Interviewer: The target is the bacterial protein YunG: MPGTVPEFGERLSKAWSSDTSSKWSVERPALGQCSVSALVVQDVFGGELLKTRVGDDWHFYNQIDGRRFDLTAEQFEGAVSYDDLPASREDAFSDTSPEQYKALRAALEL

The starting minibinder is: SVAAILKALKKPFLAYLKLLMKEAKERAKREKGKGKATKEETKKRIIAKLSSFLVPPLRKLMKQGKISPESAQGIHDYLISIARARLA

Modelled complex:
Amino acid sequence: MPGTVPEFGERLSKAWSSDTSSKWSVERPALGQCSVSALVVQDVFGGELLKTRVGDDWHFYNQIDGRRFDLTAEQFEGAVSYDDLPASREDAFSDTSPEQYKALRAALEL
Amino acid sequence: SVAAILKALKKPFLAYLKLLMKEAKERAKREKGKGKATKEETKKRIIAKLSSFLVPPLRKLMKQGKISPESAQGIHDYLISIARARLA
Repeated sequence: MPGTVPEFGERLSKAWSSDTSSKWSVERPALGQCSVSALVVQDVFGGELLKTRVGDDWHFYNQIDGRRFDLTAEQFEGAVSYDDLPASREDAFSDTSPEQYKALRAALEL
Repeated sequence: SVAAILKALKKPFLAYLKLLMKEAKERAKREKGKGKATKEETKKRIIAKLSSFLVPPLRKLMKQGKISPESAQGIHDYLISIARARLA
């Protein structure tokens, strides 16, 4: 049983590492984690991938049962403007490698 | 100081590594066949748990101004490097 999406977010934050994002640090563990995290959340809960523009980059997150979940929002210092644009898994994989994706799944024991 | 913090964290960190390695061996005995995690998956799981053990106390010390972010990263990376060597 995966539990709720917020409960999974707690597990997710403990699974982030330099193996799941090249930008990971003790100070900023969520940095660079949005695409790999959104993919794994979709694996577990289904639903849709969403994206929005943050600066010059795409930011990926999830819609599950019609509700938005951004489990990597802490990586940003300010508020995010959510455009809720549809995203594909291919879009998300443009920002993450198969190795990073596999590493996150392994850390979560998936 | 950095040295004092490292000393305080190293012993419980290594104890936790030993526990995780023991648990991984016991799990491997029970999970034969297709459901069994590979050695690489097991290493990634252990490293993630060890990093998760270190991050909260180091972030707390950073927020208190007791260590710099660079020092916190150094402590983390050093201890993780020891774990990776033992898991190799």

Designer: All structures and outcomes here come from computation rather than laboratory measurement.

Interviewer: What does R27K do in the binder's first helix?

Designer: Computed binding is about the same, so the starting design remains the template. Arg27 forms a salt bridge with the target's Glu109, while the shorter lysine finds no stable partner, suggesting that this bridge is dispensable.

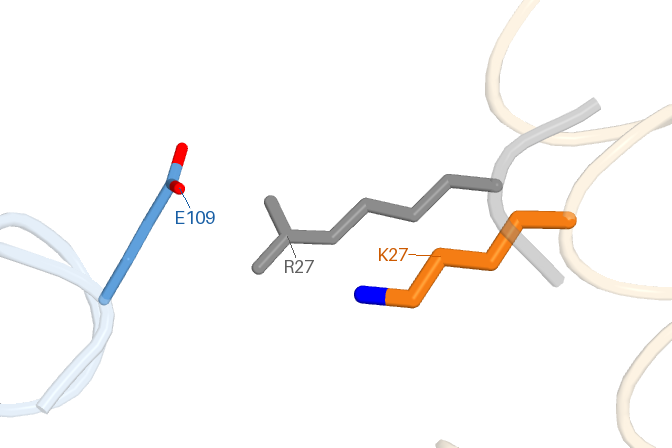
R27K beside target Glu109, with the old side chain gray, the new one orange and the target blue. Dashes in these pictures mark polar contacts in a single prediction; some don't hold up in repeat predictions, and the text doesn't count them.

Interviewer: And K49N+R59Y, in the second helix?

Designer: That variant is predicted to bind more weakly. In the template, Lys49 pairs with the target's Glu109, and Arg59 rests against its loop residues Val26 and Pro29. Two positive charges disappear, but the variant cannot be placed reliably, and neither substitution can be blamed alone.

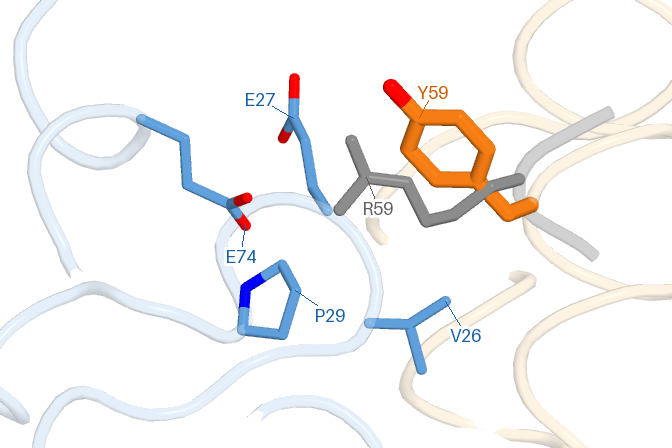
R59Y with target Val26, Glu27, Pro29 and Glu74.

Interviewer: How does E41D+A72S fare?

Designer: The modelled interaction is essentially unchanged. In the second helix, Asp41 keeps glutamate's charge and its contact with the target's Ala106. In the third, Ser72 only grazes target Val26, as alanine does. Neither is kept.

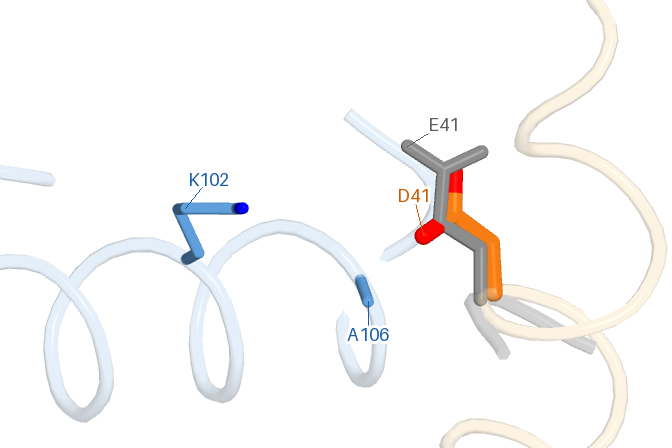
E41D with target Lys102 and Ala106.

Interviewer: What about V55F, in the second helix?

Designer: It performs on a par with the template in silico and is not adopted. Val55 sits against the target's Trp24, whereas the larger phenylalanine meets Val26 and Pro29. Binder Arg59 gains a hydrogen bond to the Val26 backbone, but binder Arg27 and Arg45 lose touch with target Glu109, so gains and losses may cancel.

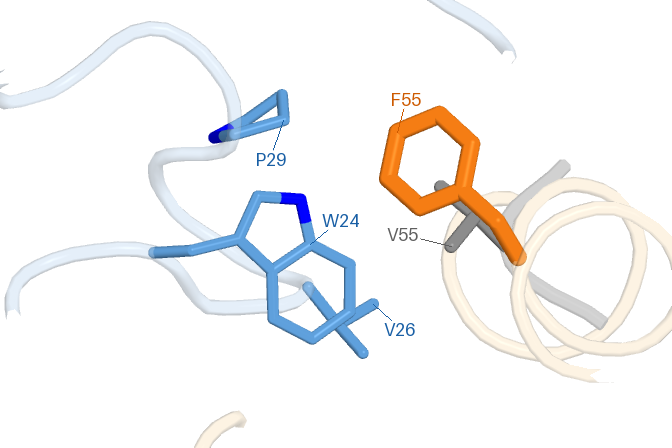
V55F with target Trp24, Val26 and Pro29.

Interviewer: What happens with H76Y, in the third helix?

Designer: Computed binding goes up, and this variant becomes the template. Both rings lie against the target's Trp24 and Val26, and the larger tyrosine may cover that hydrophobic surface better in this setting. Elsewhere, binder Arg59 gains a hydrogen bond to the backbone of target Val26, while binder Arg45 loses one to Ala106, so the cause need not be local.

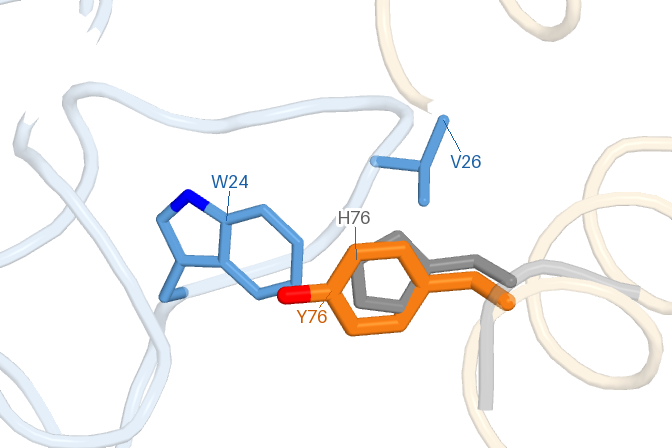
H76Y with target Trp24 and Val26.

Interviewer: And A48L+R59E, both in the second helix?

Designer: The modelled interaction gets much weaker, with no trustworthy bound arrangement. The template's small Ala48 fits against target Ala107, where leucine might be crowded. Its Arg59 donates hydrogen bonds to the backbone of target Val26 and Glu27, which a glutamate side chain cannot do. This pair alone does not separate the two effects.

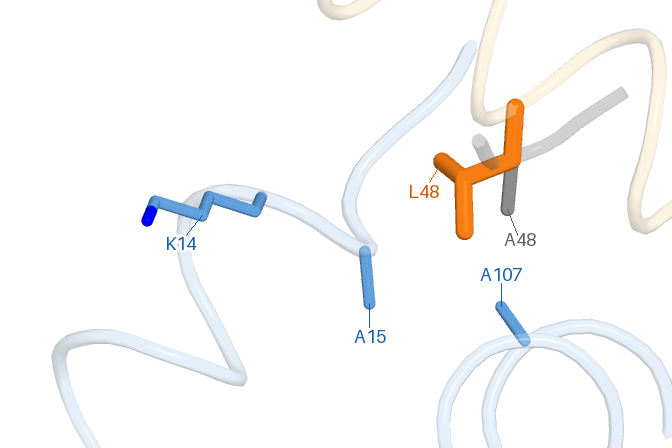
A48L with target Lys14, Ala15 and Ala107.

Interviewer: What does V55D do?

Designer: It is predicted to diminish binding sharply. Val55 offers a nonpolar surface to the target's Trp24. Where aspartate would sit is uncertain, but burying a charge there is probably costly, which fits the tolerance for hydrophobic phenylalanine.

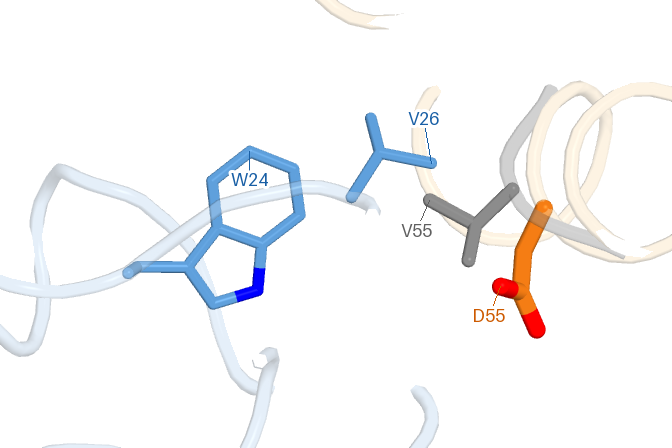
V55D overlaid on the template's pose, with target Trp24 and Val26.

Interviewer: How about Q73I, in the third helix?

Designer: Computed binding drops steeply. Gln73 lies against the target's Ser25 and hydrogen-bonds to the backbone of Val26. Isoleucine's branched, nonpolar side chain cannot make that bond, a plausible cause, although the variant has no dependable position on the target.

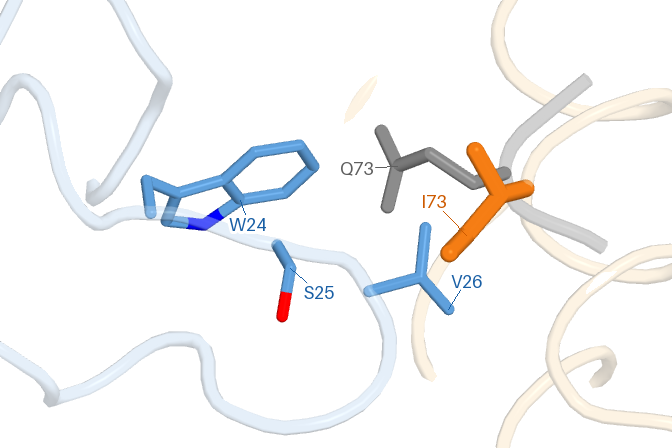
Q73I with target Trp24, Ser25 and Val26.

Interviewer: What does R59E do by itself?

Designer: It underperforms in silico. Arginine's hydrogen bonds to the target's Val26 and Glu27 backbone and its packing against Pro29 give way to a glancing contact with Val26. A negative charge probably suits backbone carbonyls and acidic Glu27 poorly. The loss is smaller than with A48L+R59E on the same template, implying that Leu48 adds harm in that pair.

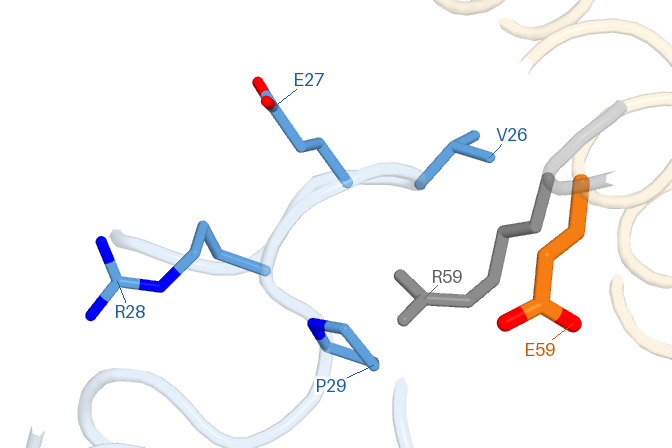
R59E with target Val26, Glu27, Arg28 and Pro29.

Interviewer: And Y76R?

Designer: This variant is predicted to bind more weakly. Tyr76 presents a ring to the target's Trp24 and Val26, and a flexible, charged arginine presumably matches them less well. Its own contacts cannot be assigned with confidence.

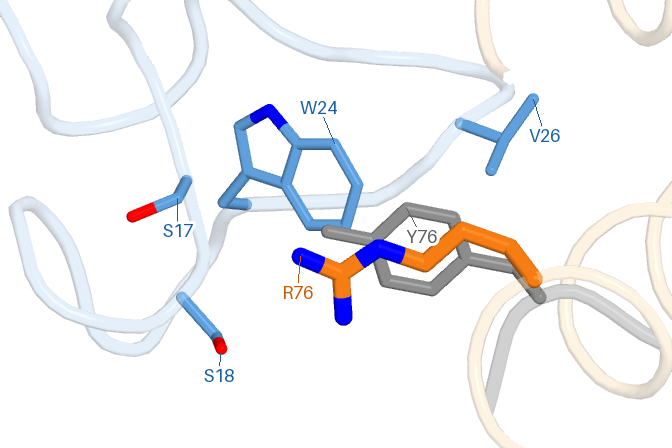
Y76R with target Ser17, Ser18, Trp24 and Val26.

Interviewer: What comes of M62N, in the second helix?

Designer: The modelled interaction gets weaker. Met62 reaches the target's Val26 with a long, nonpolar side chain. Asparagine is shorter and polar, so it may fail to cover that valine, though the new geometry is unresolved.

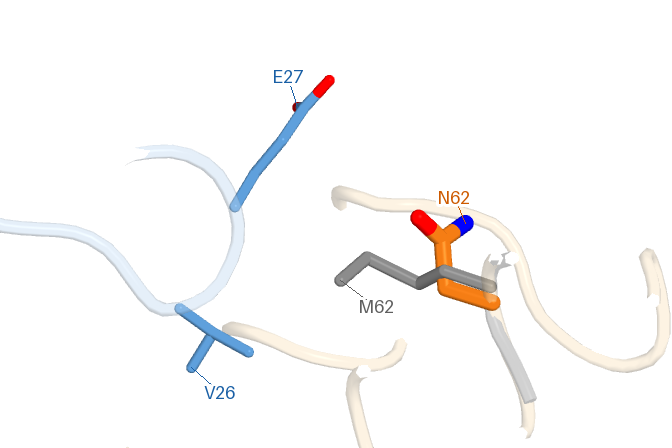
M62N with target Val26 and Glu27.

Interviewer: How does Q73F compare with the template?

Designer: It underperforms by a wide margin in silico, and no reliable complex emerges. Like isoleucine, phenylalanine lacks the amide that links Gln73 to the backbone of target Val26. Extra hydrophobic surface apparently cannot compensate.

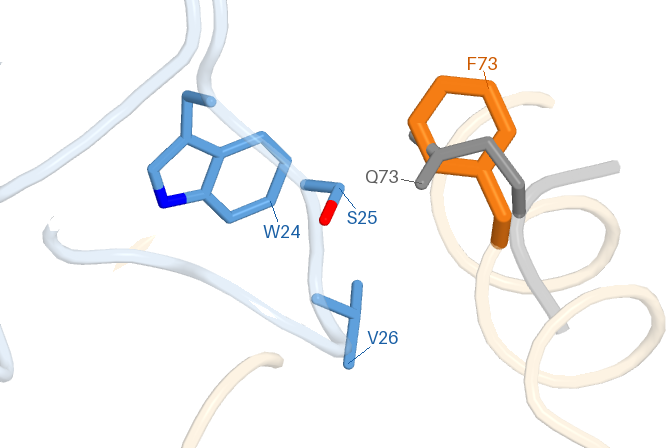
Q73F with target Trp24, Ser25 and Val26.

Interviewer: What about K44Y, in the second helix?

Designer: It is predicted to bind much more tightly and becomes the template. Lys44 rests on Ala103 and Ala106 in a target helix. Tyrosine keeps both contacts and also reaches Asp19 in a target loop. Its broad, rigid ring probably covers the small alanines better while spanning the two regions.

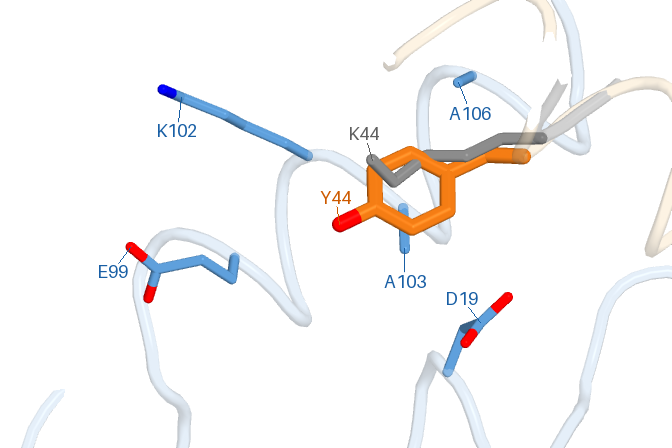
K44Y with target Asp19, Glu99, Lys102, Ala103 and Ala106.

Interviewer: And L61A, further along that helix?

Designer: Computed binding holds level, and the template keeps Leu61. Neither leucine nor alanine consistently touches the target, which probably explains the indifference.

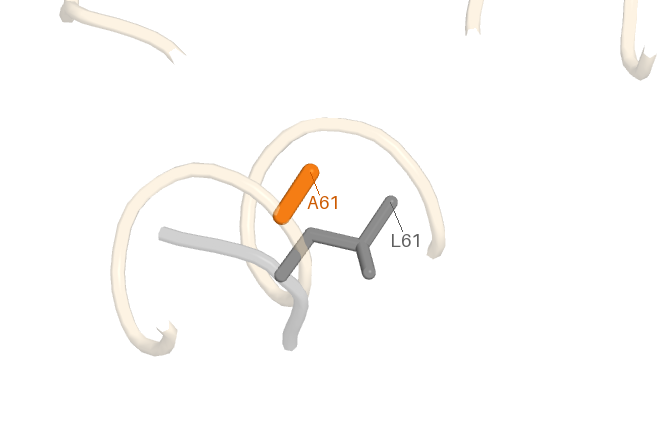
L61A, with no target residue near enough to be drawn.

Interviewer: What is the effect of Y44G?

Designer: Computed binding falls a long way. Tyrosine's packing against the target's Asp19, Ala103 and Ala106 is lost, and glycine merely brushes Ala106 and Ala107. Binder Arg45 and Met62 also lose contacts. This supports a role for the ring, although glycine may loosen the helix too.

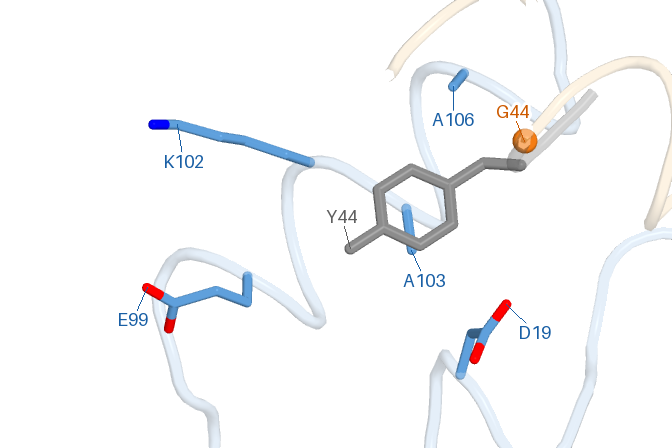
Y44G with target Asp19, Glu99, Lys102, Ala103 and Ala106.

Interviewer: How does Q73W turn out?

Designer: The modelled interaction becomes far weaker, and the binder's placement is uncertain. Tryptophan can donate a hydrogen bond, but its bulky ring is unlikely to reproduce glutamine's fit against the target's Ser25 and the Val26 backbone.

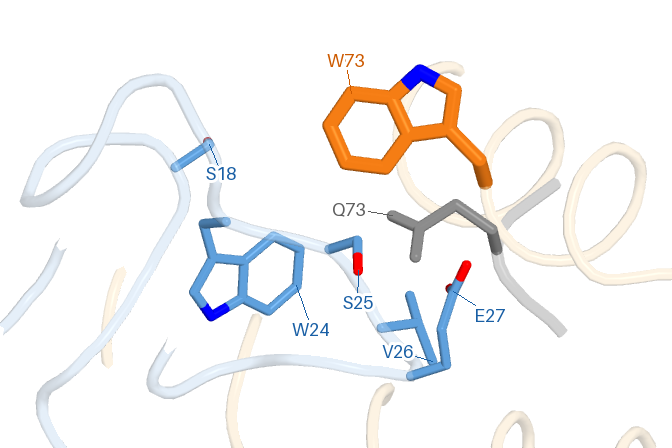
Q73W with target Ser18, Trp24, Ser25, Val26 and Glu27.

Interviewer: What about P57A+Y76H?

Designer: The pair is predicted to boost binding and is carried forward as the template. Position 57, in the second helix, has no lasting target contact with either residue, and His76 meets target Trp24 and Val26 as tyrosine does. Elsewhere, binder Ala48 gains contact with target Ala15, and binder Ser51 with Trp24, while binder Arg45, Lys49 and Met62 give up contacts.

Interviewer: How does that square with the result for H76Y?

Designer: Proline tends to distort helices, so alanine may let this one settle differently against the target. That could outweigh the loss of tyrosine or change which ring fits best. Neither substitution appears alone on this template, so the credit stays with the pair.

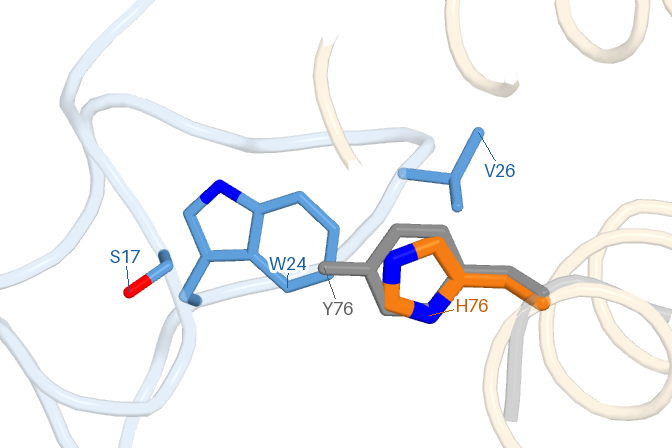
Y76H with target Ser17, Trp24 and Val26.

Interviewer: And R84L, in the third helix?

Designer: Computed binding goes down. Arg84 forms a salt bridge with the target's Asp19, whereas leucine has no stable partner. The new contacts of binder Ala48 and Ser51 also vanish, suggesting that this charge pair helps seat the binder.

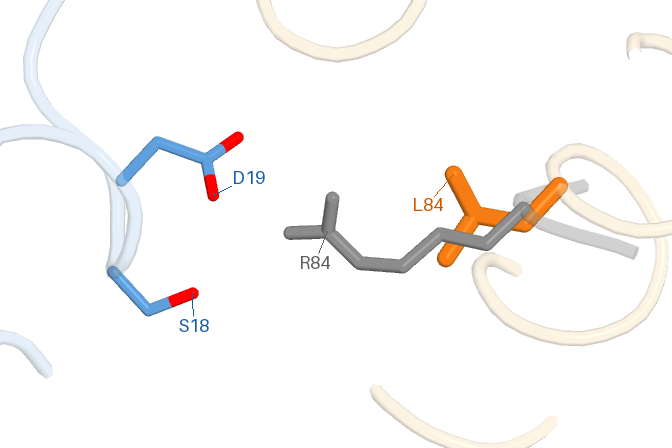
R84L with target Ser18 and Asp19.

Interviewer: What does Q73Y do?

Designer: It is predicted to bind far more weakly. Tyrosine still touches the target's Ser25, but the hydrogen bond to the Val26 backbone is gone. Binder Lys49 and Met62 regain contacts while Ala48 and Ser51 lose theirs. As with the other replacements here, the likely lesson is that bulk cannot stand in for a well-placed amide.

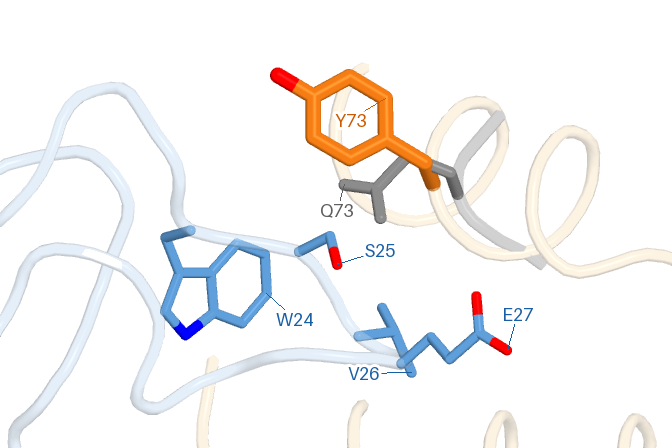
Q73Y with target Trp24, Ser25, Val26 and Glu27.

Interviewer: Which design comes out best overall?

Designer: The one carrying K44Y+P57A relative to the start, with position 76 back to histidine. It is predicted to bind much more tightly than the starting design, and its interface is modelled with confidence. Its sequence is: SVAAILKALKKPFLAYLKLLMKEAKERAKREKGKGKATKEETKYRIIAKLSSFLVPALRKLMKQGKISPESAQGIHDYLISIARARLA

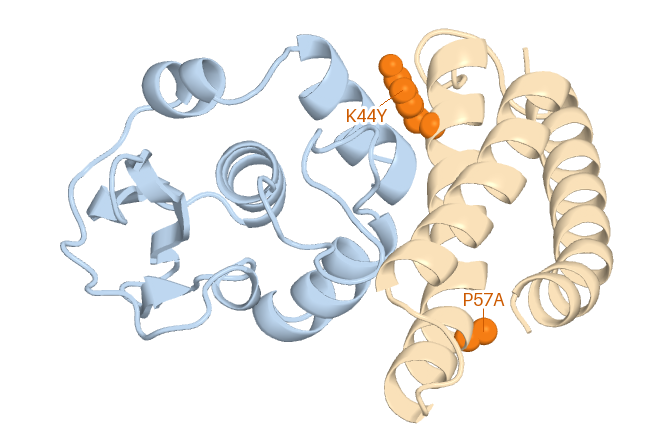
The whole final complex, with the target pale blue, the binder pale orange and the side chains that differ from the start as orange spheres.

Interviewer: So what does YunG want from a binder?

Designer: The predictions favor a mixed grip on the target loop from Trp24 to Pro29. Its backbone takes hydrogen bonds from the binder's Gln73 and Arg59. Its Trp24 and Val26 side chains suit nonpolar residues at binder positions 55 and 62, though the Met62 contact varies between templates, and a ring at 76, either histidine or tyrosine.

Beyond that loop, they favor binder Tyr44 spanning the target's Asp19, Ala103 and Ala106, binder Arg84 pairing with Asp19, and probably a small residue at 48. Alanine at 57 is supported only together with His76. Binder positions 27, 41, 61 and 72 tolerate the substitutions seen here.

The predictions argue against acids at binder positions 55 and 59, arginine at 76, asparagine at 62, glycine at 44, leucine at 84 and, most consistently, a hydrophobic or aromatic replacement for Gln73.